Side-chain replacements in an antibody Fv modelled against a Duganella peptide

A helical phenylalanine, flanked by leucines near the C terminus, was the most distinctive residue of the site on the target, a putative modified peptide from unclassified Duganella (the sequence may represent one domain). Nothing was measured in the laboratory: structures and outcomes alike were computed.

Target sequence: MNLPSHSSDAVNVLLDKLANDDDFRAKLLAQPAETLAGIGINAGAGDIPDLRTLPSKEVVQANRVAMQEKLGSPVAMALFLLAGTV

Starting Fv: VH: QVQLQQSGAELVRPGTSVKVSCKASGYTFTKLLLEWIKQRPGQGLEWIGVILVSDGYTNYNEKFRVKATLTADKSSSTAYMQLSSLTSDDSAVYFCARIPHDYWGQGTLVTVSA VL: DIVMTQAAPSVPVTPGESVSISCRSSKSLLFSEDDYLLFWFLQRPGQSPQVLIYRGSNRYSGVPDRFSGSGSGTAFTLRISRVEAEDVGVYYCMQGFDLPFTFGSGTRLEIK

Predicted starting complex, target first:
């Protein structure tokens, strides 16, 4: 089914910040629930993996289209990326 | 800590459907990515797909898109996998696991026998 | 789909010796400077797979330091030093880089 326009916006904001914003990336690793909430993604603290990592900016840029196409919800995308998947 | 408890073994006939459950328990599991993996006896592992329990988002391995249907009941933190039009090739142990792959259910044996 | 190849279906070992298990991917699994999205699992007889190594070289909590993962790009190795009887089982590599996740065919560790 279609995704809401709001979902697409949050996904794009997340990917833009991961590709370009060092302060956001650092905050996301340190305080993931709060940082995601600041861009409209409500993932809940208990769902966020303990073993956190982020893709390099280069990986985000190179895989952006695939990430958008494969990861159809902002919450799922955030959880996959923090768990170390594309 | 997350614990994944799967439903019991199934003995079913070809051409029917079966539904396997995976119940997550623990004190912090409201938005859980659960994945399903198939293992035929003496063979390797095949990833079937994933569901986000809280909102029903799914992504399937294309190989299983017609065979498997993933659903969830977020109030009980239970994910389900339905396998349709069963054949002997569907006889396997099916595991649920969480992303990032560190907690696995005990497996559910499905045996398809004429 | 990313193809994962474990060329050796089994590896015999004498207790106390070291062994290496190899895995190759059809695509680079590089995620960041230090992380490759490769996982190693052990499946003991009658059990579910259990994670040993996550993201290339990181030992999961409770896994003995006899287990280590290494590799780069598309070639990866699980090394088990001082092999013990409890290490018997099938070792699988898995890529977590792209959906669908895919596994190698497994390498059985056999005690001689």
């Amino acid at each position: 089914m279609n995704l809401p326009s709001h979902s697409s916006d949050a996904v794009n904001v997340l990917l833009d910040k991961l590709a370009n914003d060092d302060d956001f990336r650092a905050k996301l690793l340190a305080q993931p629930a709060e940082t995601l909430a600041g861009i409209g993604i409500n993932a809940g603290a208990g769902d966020i993996p303990d073993l956190r990592t982020l893709p390099s900016k280069e990986v985000v840029q190179a895989n952006r289209v695939a990430m958008q196409e494969k990861l159809g919800s902002p919450v799922a995308m955030a959880l996959f990326l923090l768990a170390g998947t594309v | 800590q997350v614990q994944l408890q799967q439903s019991g073994a199934e003995l079913v006939r070809p051409g029917t459907s079966v539904k396997v459950s995976c119940k997550a328990s623990g004190y912090t599991f409201t938005k859980l990515l659960l994945e399903w993996i198939k293992q035929r006896p003496g063979q390797g592992l095949e990833w079937i797909g994933v569901i986000l329990v809280s909102d029903g988002y799914t992504n399937y391995n294309e190989k299983f898109r017609v065979k498997a249907t993933l659903t969830a009941d977020k109030s009980s933190s239970t994910a389900y996998m339905q396998l349709s039009s069963l054949t002997s090739d569907d006889s396997a142990v099916y595991f649920c696991a969480r992303i990032p792959h560190d907690y696995w259910g005990q497996g559910t044996l499905v045996t398809v026998s004429a | 789909d990313i193809v994962m190849t474990q060329a050796a279906p089994s590896v015999p070992v004498t207790p106390g010796e070291s062994v290496s298990i190899s895995c190759r991917s059809s695509k680079s699994l590089l995620f960041s400077e230090d992380d490759y999205l490769l996982f190693w699992f052990l499946q003991r007889p009658g059990q579910s797979p259990q994670v040993l190594i996550y993201r290339g070289s990181n030992r999961y909590s409770g896994v003995p330091d006899r287990f280590s993962g290494s590799g780069s790009g598309t070639a990866f190795t699980l090394r088990i030093s001082r092999v013990e009887a409890e290490d018997v089982g099938v070792y699988y590599c898995m890529q977590g880089f792209d959906l669908p996740f895919t596994f190698g065919s497994g390498t059985r560790l056999e005690i001689k």

Numbering is sequential along each chain. Antibody residues carry the prefix VH or VL, and unprefixed residues, such as that phenylalanine, F80, belong to the target. Each variant was compared with the parent, meaning the best design up to that point.

1. The predicted affinity of the VL Y54F, VL F97L variant fell sharply. In the parent, framework residue VL Y54 lay against L51, while VL F97 in CDR-L3 packed on the terminal V86 and shared a backbone hydrogen bond with it. The variant could not be placed reliably on the target. Losing the CDR-L3 ring was a plausible cause, but the replacements were not separated.

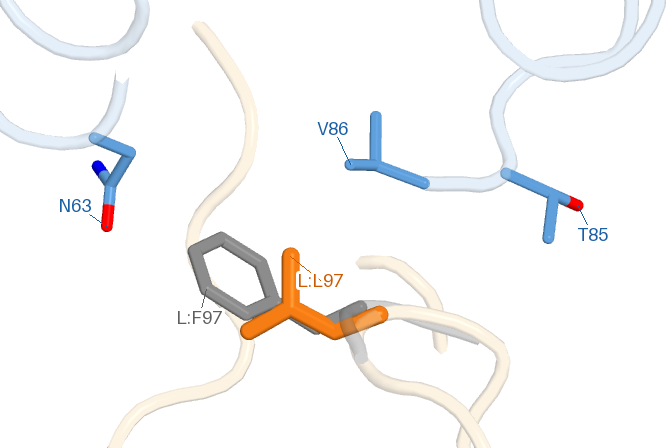
VL F97L with target N63, T85 and V86; in close-ups the old side chain is gray, the new one orange and target residues blue. Here and below, any dashes link polar atoms that lie close in one sampled model; the text goes by what most predictions agree on, which may be fewer bonds.

2. With VH Y57F, the Fv was predicted to hold the target about as firmly as before. This CDR-H2 tyrosine had hydrogen-bonded to the K70 backbone and rested on S73, A76 and F80. Phenylalanine gave up the bond and F80, kept S73 and A76, and reached L71, suggesting that the hydroxyl was dispensable. The parent was retained.

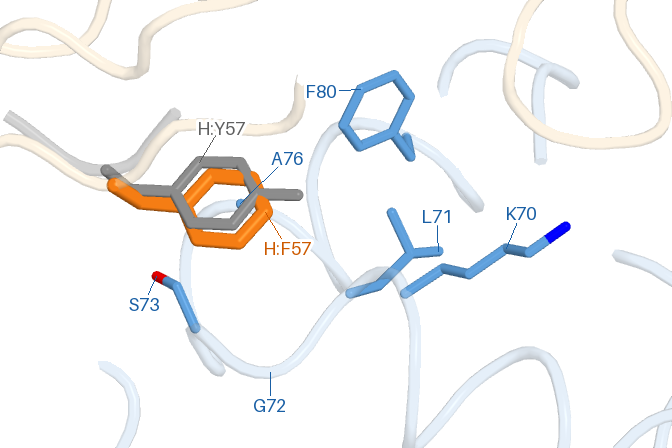
VH Y57F with target K70, L71, S73, A76 and F80.

3. VL D35F with VL D98P was computed to be strongly detrimental. VL D35 in CDR-L1 had hydrogen-bonded to T53, and VL D98 in CDR-L3 had formed a salt bridge with K70. No dependable pose emerged. Neither new side chain could supply those polar interactions, and proline may also have distorted its loop, but their separate costs remained unknown.

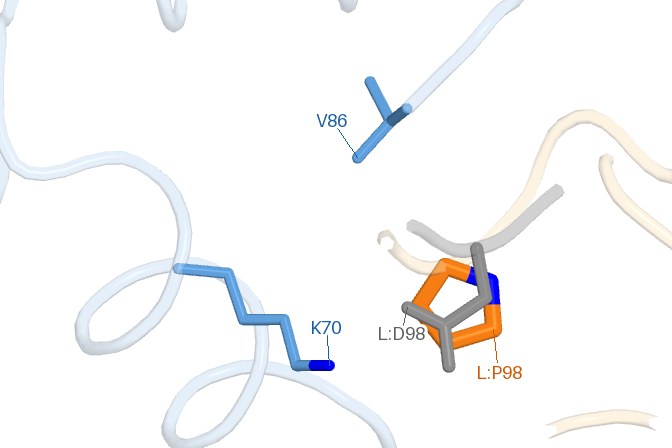
VL D98P with target K70 and V86.

4. Combining VH F29G and VH Y57F favored predicted binding, and this variant became the parent. VH position 29 in CDR-H1 only grazed the target before and after, while VH F57 lay on S73 and A76 without the bond to K70. New hydrogen bonds joined VH Y27 to D47 and the backbones of VL G96 and V86. Since VH Y57F alone had been neutral, the glycine appeared to contribute, alone or in combination, although its own contacts did not explain how.

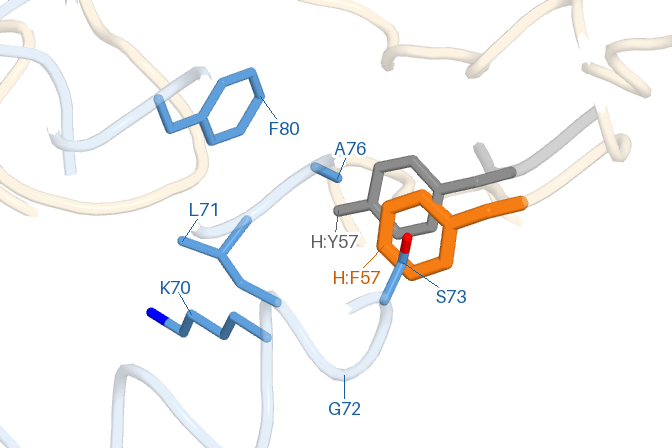
VH Y57F with target K70, L71, S73, A76 and F80.

5. Predicted affinity after VH K31R and VH L33Y, both in CDR-H1, was greatly reduced. The arginine formed a salt bridge with D47 but lost the lysine's contacts with A43 and V75. The leucine had nestled against A76, L79 and F80, whereas the tyrosine met L82 instead. The pose shifted, and VH Y27 and VH T30 lost their hydrogen bonds to D47. The larger ring may have fitted poorly against the helix.

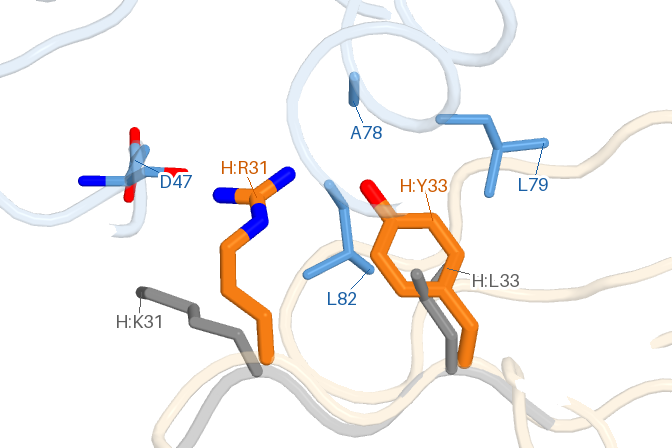
VH K31R and VH L33Y, with the old binder laid onto the new pose, beside target D47, A78, L79 and L82.

6. Introducing VL L37Q improved predicted binding, and the replacement was carried forward. In CDR-L1, leucine had contacted G84 and T85, while glutamine contacted only G84. VL F31 picked up T85, VL S32 reached S56, and the VL G96 backbone switched its hydrogen bond from V86 to T85. A polar amide may have better suited the exposed backbone of the target's tail, though it made no hydrogen bond to the target itself.

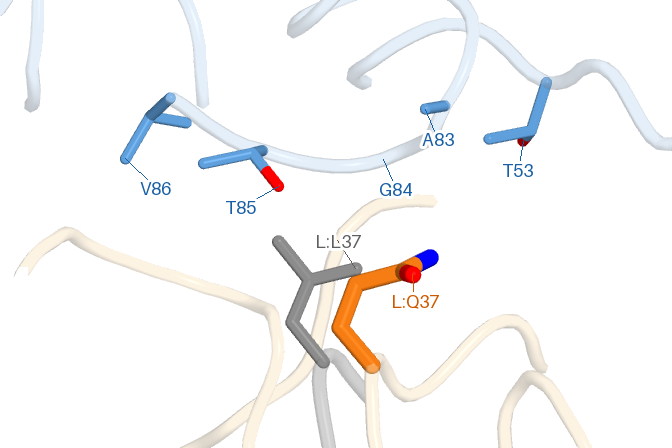
VL L37Q with target A83, G84, T85 and V86.

7. The VL L30G, VL F97V variant's modelled affinity dropped steeply. VL position 30 in CDR-L1 merely brushed V59 in either form. Valine at VL position 97, however, lost the phenylalanine's packing on V59 and V86 and its backbone bond to V86. As in variant 1, a smaller residue there accompanied a large loss, although added loop flexibility from the glycine could also have mattered.

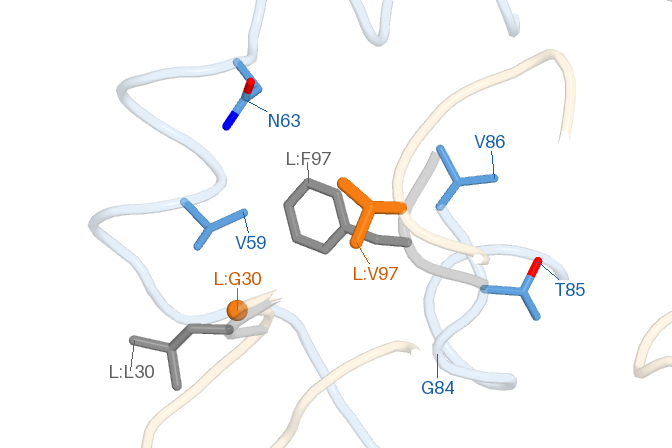
VL F97V and VL L30G with target V59, N63, T85 and V86.

8. With VH V50F and VL L30I, the Fv was expected to bind about as tightly as the parent, which was kept. The new CDR-H2 ring extended the valine's contact with F80 to L71 and A76, while the isoleucine stayed marginal to V59. Several VL contacts were lost, including VL F31 with L81, which may have offset the broader hydrophobic coverage.

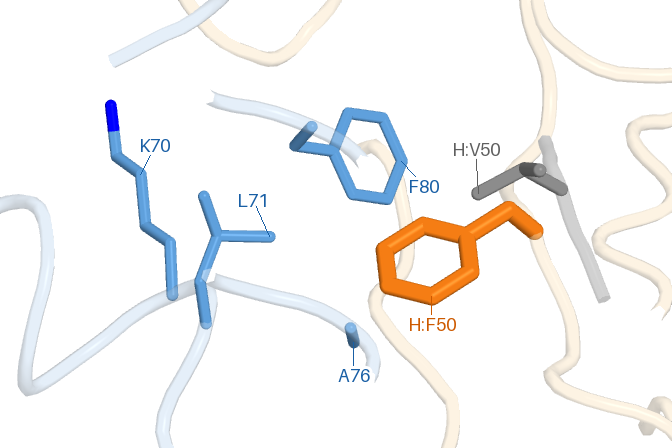
VH V50F with target K70, L71, A76 and F80.

9. VH K31R alone was computed to be inconsequential and was not adopted. Arginine preserved the lysine's contacts with D47 and V75, adding a salt bridge to D47 and a hydrogen bond to the N42 backbone. Such bonds may gain little where water competes for them. This pointed to VH L33Y, or the pairing, as the liability in variant 5, although the parent had since changed.

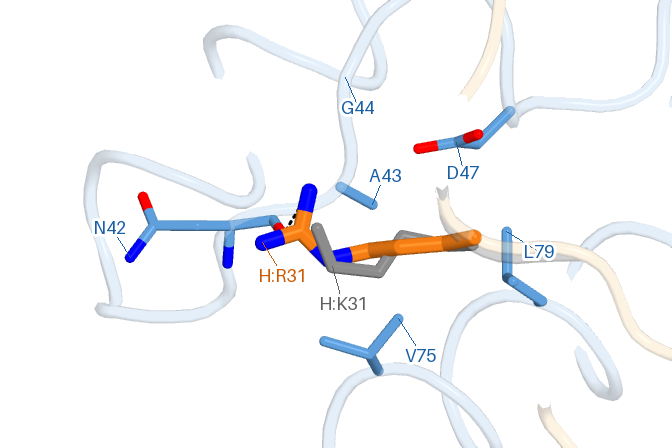
VH K31R with target N42, A43, D47 and V75.

10. VH G29Y had a neutral influence on predicted binding, so the glycine stayed. Tyrosine packed against D47, which glycine had scarcely reached, while VH Y27 lost its hydrogen bond to that residue. A large side chain was thus tolerated here, arguing against simple relief of crowding as the source of the gain in variant 4.

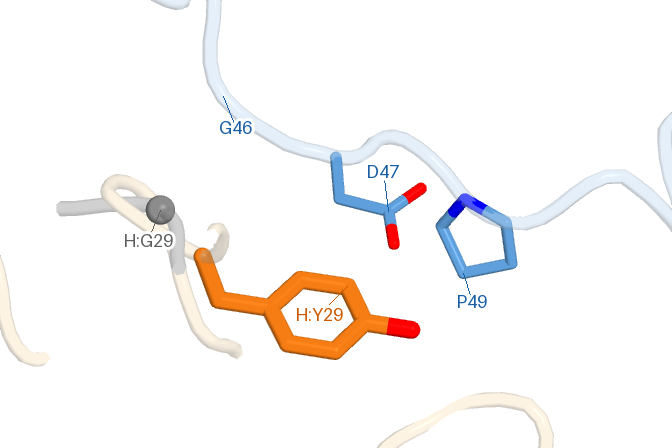
VH G29Y with target G46, D47 and P49.

11. Modelled affinity after VH L52A and VH F57Y was essentially unchanged, and neither was kept. The CDR-H2 alanine gave up most of the leucine's contact with V75 and A76. The tyrosine held S73 and A76, exchanging L71 and G72 for F80, and the hydrogen bonds around D47 rearranged. Either aromatic residue seemed adequate at VH position 57, and the leucine appeared expendable in this setting.

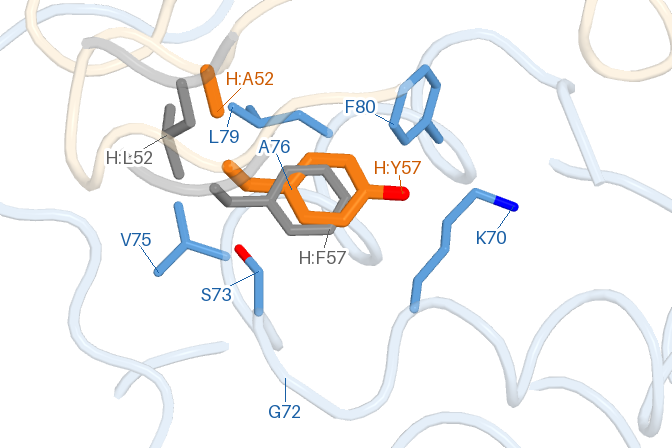
VH F57Y and VH L52A with target S73, V75, A76 and F80.

12. Adopting VH P100A and VL F97M would have brought a large predicted loss of binding. The CDR-H3 proline had been only just in reach of A83, and alanine made no persistent contact. Methionine kept the backbone bond to V86 but lost the ring's packing on V59 and V86. That bond was apparently insufficient without the aromatic side chain, though an effect on CDR-H3 shape could not be excluded.

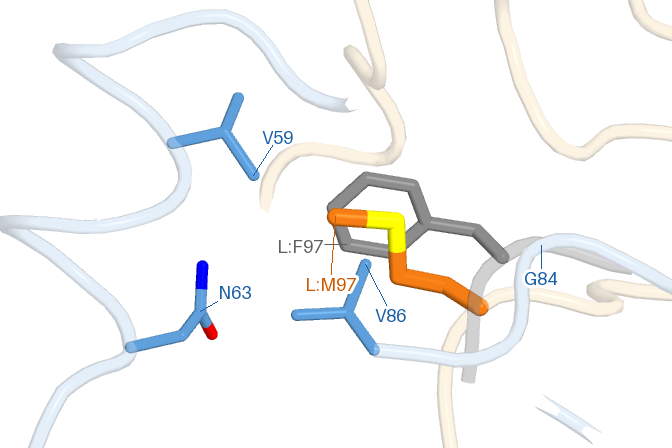
VL F97M with target V59, N63, G84 and V86.

13. The VL S32G variant's predicted affinity was maintained, leaving the parent in place. The CDR-L1 serine had rested on S56, whereas glycine only skimmed L54 and S56. The salt bridge between VL D98 and K70 also disappeared, suggesting that neither it nor the serine side chain was essential.

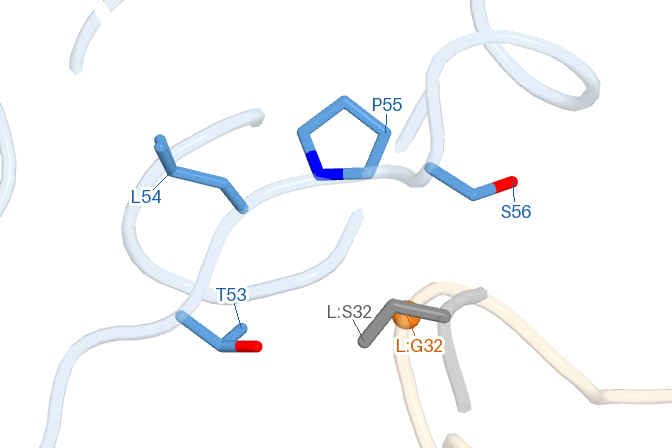
VL S32G with target T53, L54, P55 and S56.

14. With VH G29F and VH F57I, the Fv was predicted to grip the target less firmly. The restored VH F29 hardly contacted D47, and VH Y27 lost its hydrogen bond there. Isoleucine reached only S73, where the ring had spanned L71, G72, S73 and A76. A branched side chain probably covered this surface less well, but reversing the earlier glycine replacement could equally have contributed.

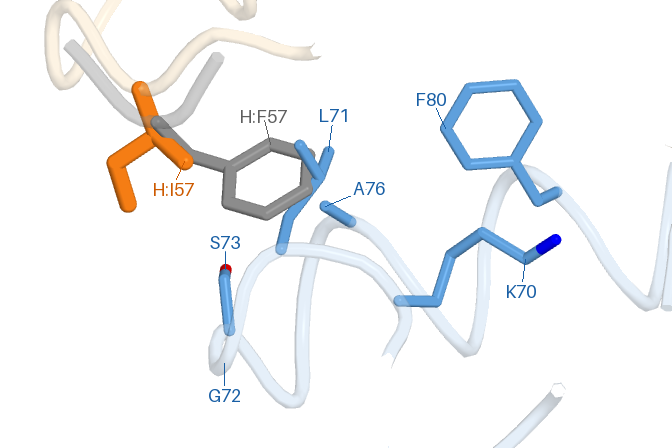
VH F57I with target L71, G72, S73 and A76.

15. VH L33Y with VL L30D proved detrimental in the prediction. Tyrosine kept the leucine's contact with F80 but lost L79, and nearby VH L52 and VH F57 lost V75 and S73, respectively. The aspartate remained peripheral to V59, though its charge could have had an effect. Together with variant 5, this suggested that leucine fitted the helix face better than tyrosine.

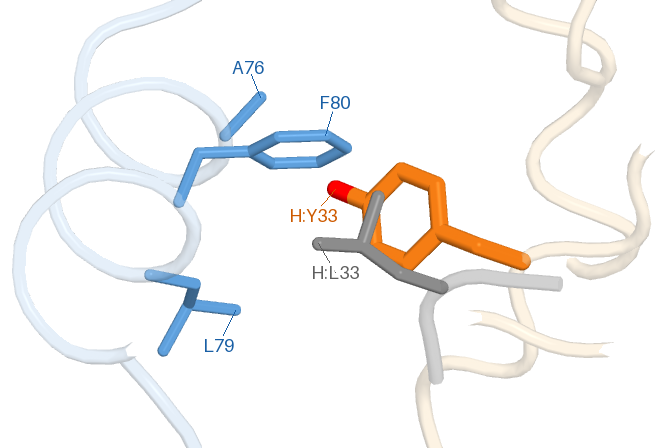
VH L33Y with target A76, L79 and F80.

16. VL L99G neither favored nor disfavored predicted binding and was set aside. The CDR-L3 leucine had touched K70, F80 and T85, while glycine retained only a faint contact with K70. The contacts did not explain why so large a truncation was tolerated.

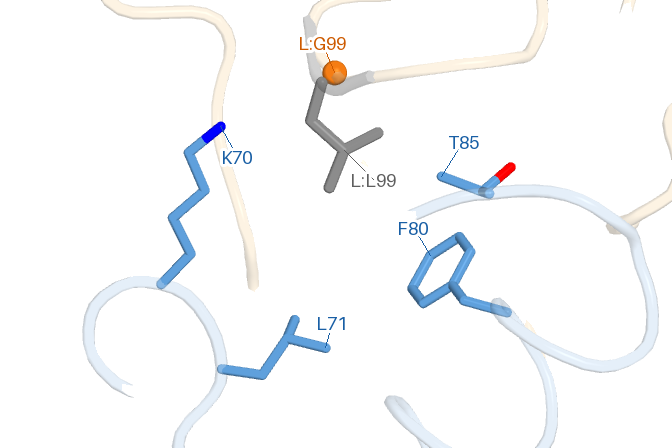
VL L99G with target K70, L71, F80 and T85.

17. Expected affinity after VH P100Q and VL G96S was improved, and both entered the parent. Glutamine packed on P49, where proline had only grazed A83, and nearby VH R98 gained a salt bridge with D50. In CDR-L3, serine preserved the glycine's backbone hydrogen bond to T85. The new contacts suggested that CDR-H3 engaged the target loop more fully, but neither replacement could be credited alone.

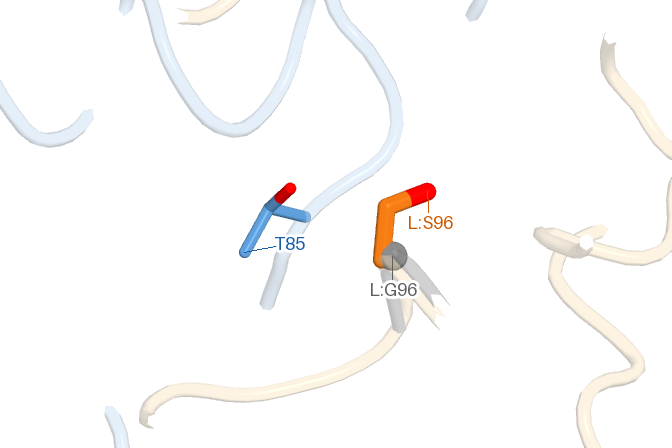
VL G96S with target T85.

18. Adding VH I99F and VL Y54F made no appreciable difference to predicted binding, and neither was retained. The CDR-H3 ring reached A83 and T85 as well as the isoleucine's partner, F80, but VH V50 and VL F101 lost contact with F80, so packing seemed merely redistributed. VL F54 still lay on L51. The apparent tolerance of this hydroxyl loss strengthened the case against VL F97L in variant 1.

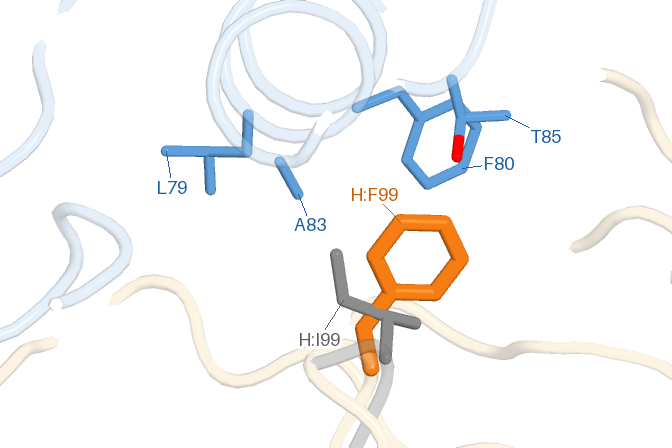
VH I99F with target L79, F80, A83 and T85.

The best design overall was variant 17, carrying VH F29G, VH Y57F, VH P100Q, VL L37Q and VL G96S. Its interface was modelled with confidence, and its predicted binding was far better than that of the starting Fv.

Final Fv: VH: QVQLQQSGAELVRPGTSVKVSCKASGYTGTKLLLEWIKQRPGQGLEWIGVILVSDGFTNYNEKFRVKATLTADKSSSTAYMQLSSLTSDDSAVYFCARIQHDYWGQGTLVTVSA VL: DIVMTQAAPSVPVTPGESVSISCRSSKSLLFSEDDYQLFWFLQRPGQSPQVLIYRGSNRYSGVPDRFSGSGSGTAFTLRISRVEAEDVGVYYCMQSFDLPFTFGSGTRLEIK

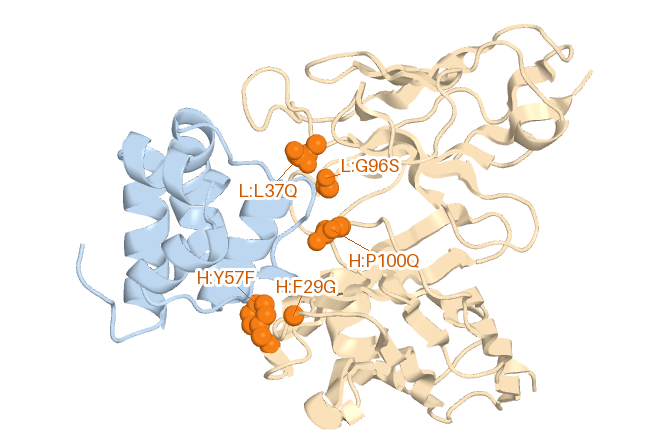
The whole final complex, with the target pale blue, the binder pale orange and side chains that differ from the start as orange spheres.

The predictions favored hydrophobic cover for the helix bearing A76, L79 and F80: leucine at VH 33 and an aromatic ring at VH 57, supported by VH V50, VH I99 and VL F101. Larger rings at VH 50 and VH 99 brought no net gain in the pairs examined. At the target's tail, they favored phenylalanine at VL 97 against V59 and V86, glutamine at VL 37 beside G84, and backbone hydrogen bonds to T85 and V86. VL F31, never varied, linked that tail to the T53–S56 loop. Around D47–D50, the best model used polar partners, namely VH Y27, VH T30, a basic residue at VH 31, VH R98 and VH Q100, although extra bonds there did not always help.

The predictions argued against non-aromatic residues at VL 97, tyrosine at VH 33, joint removal of the aspartates at VL 35 and VL 98, and isoleucine at VH 57 together with phenylalanine at VH 29. All of these cautions rested on paired replacements, with the evidence most consistent for keeping VL F97 and VH L33.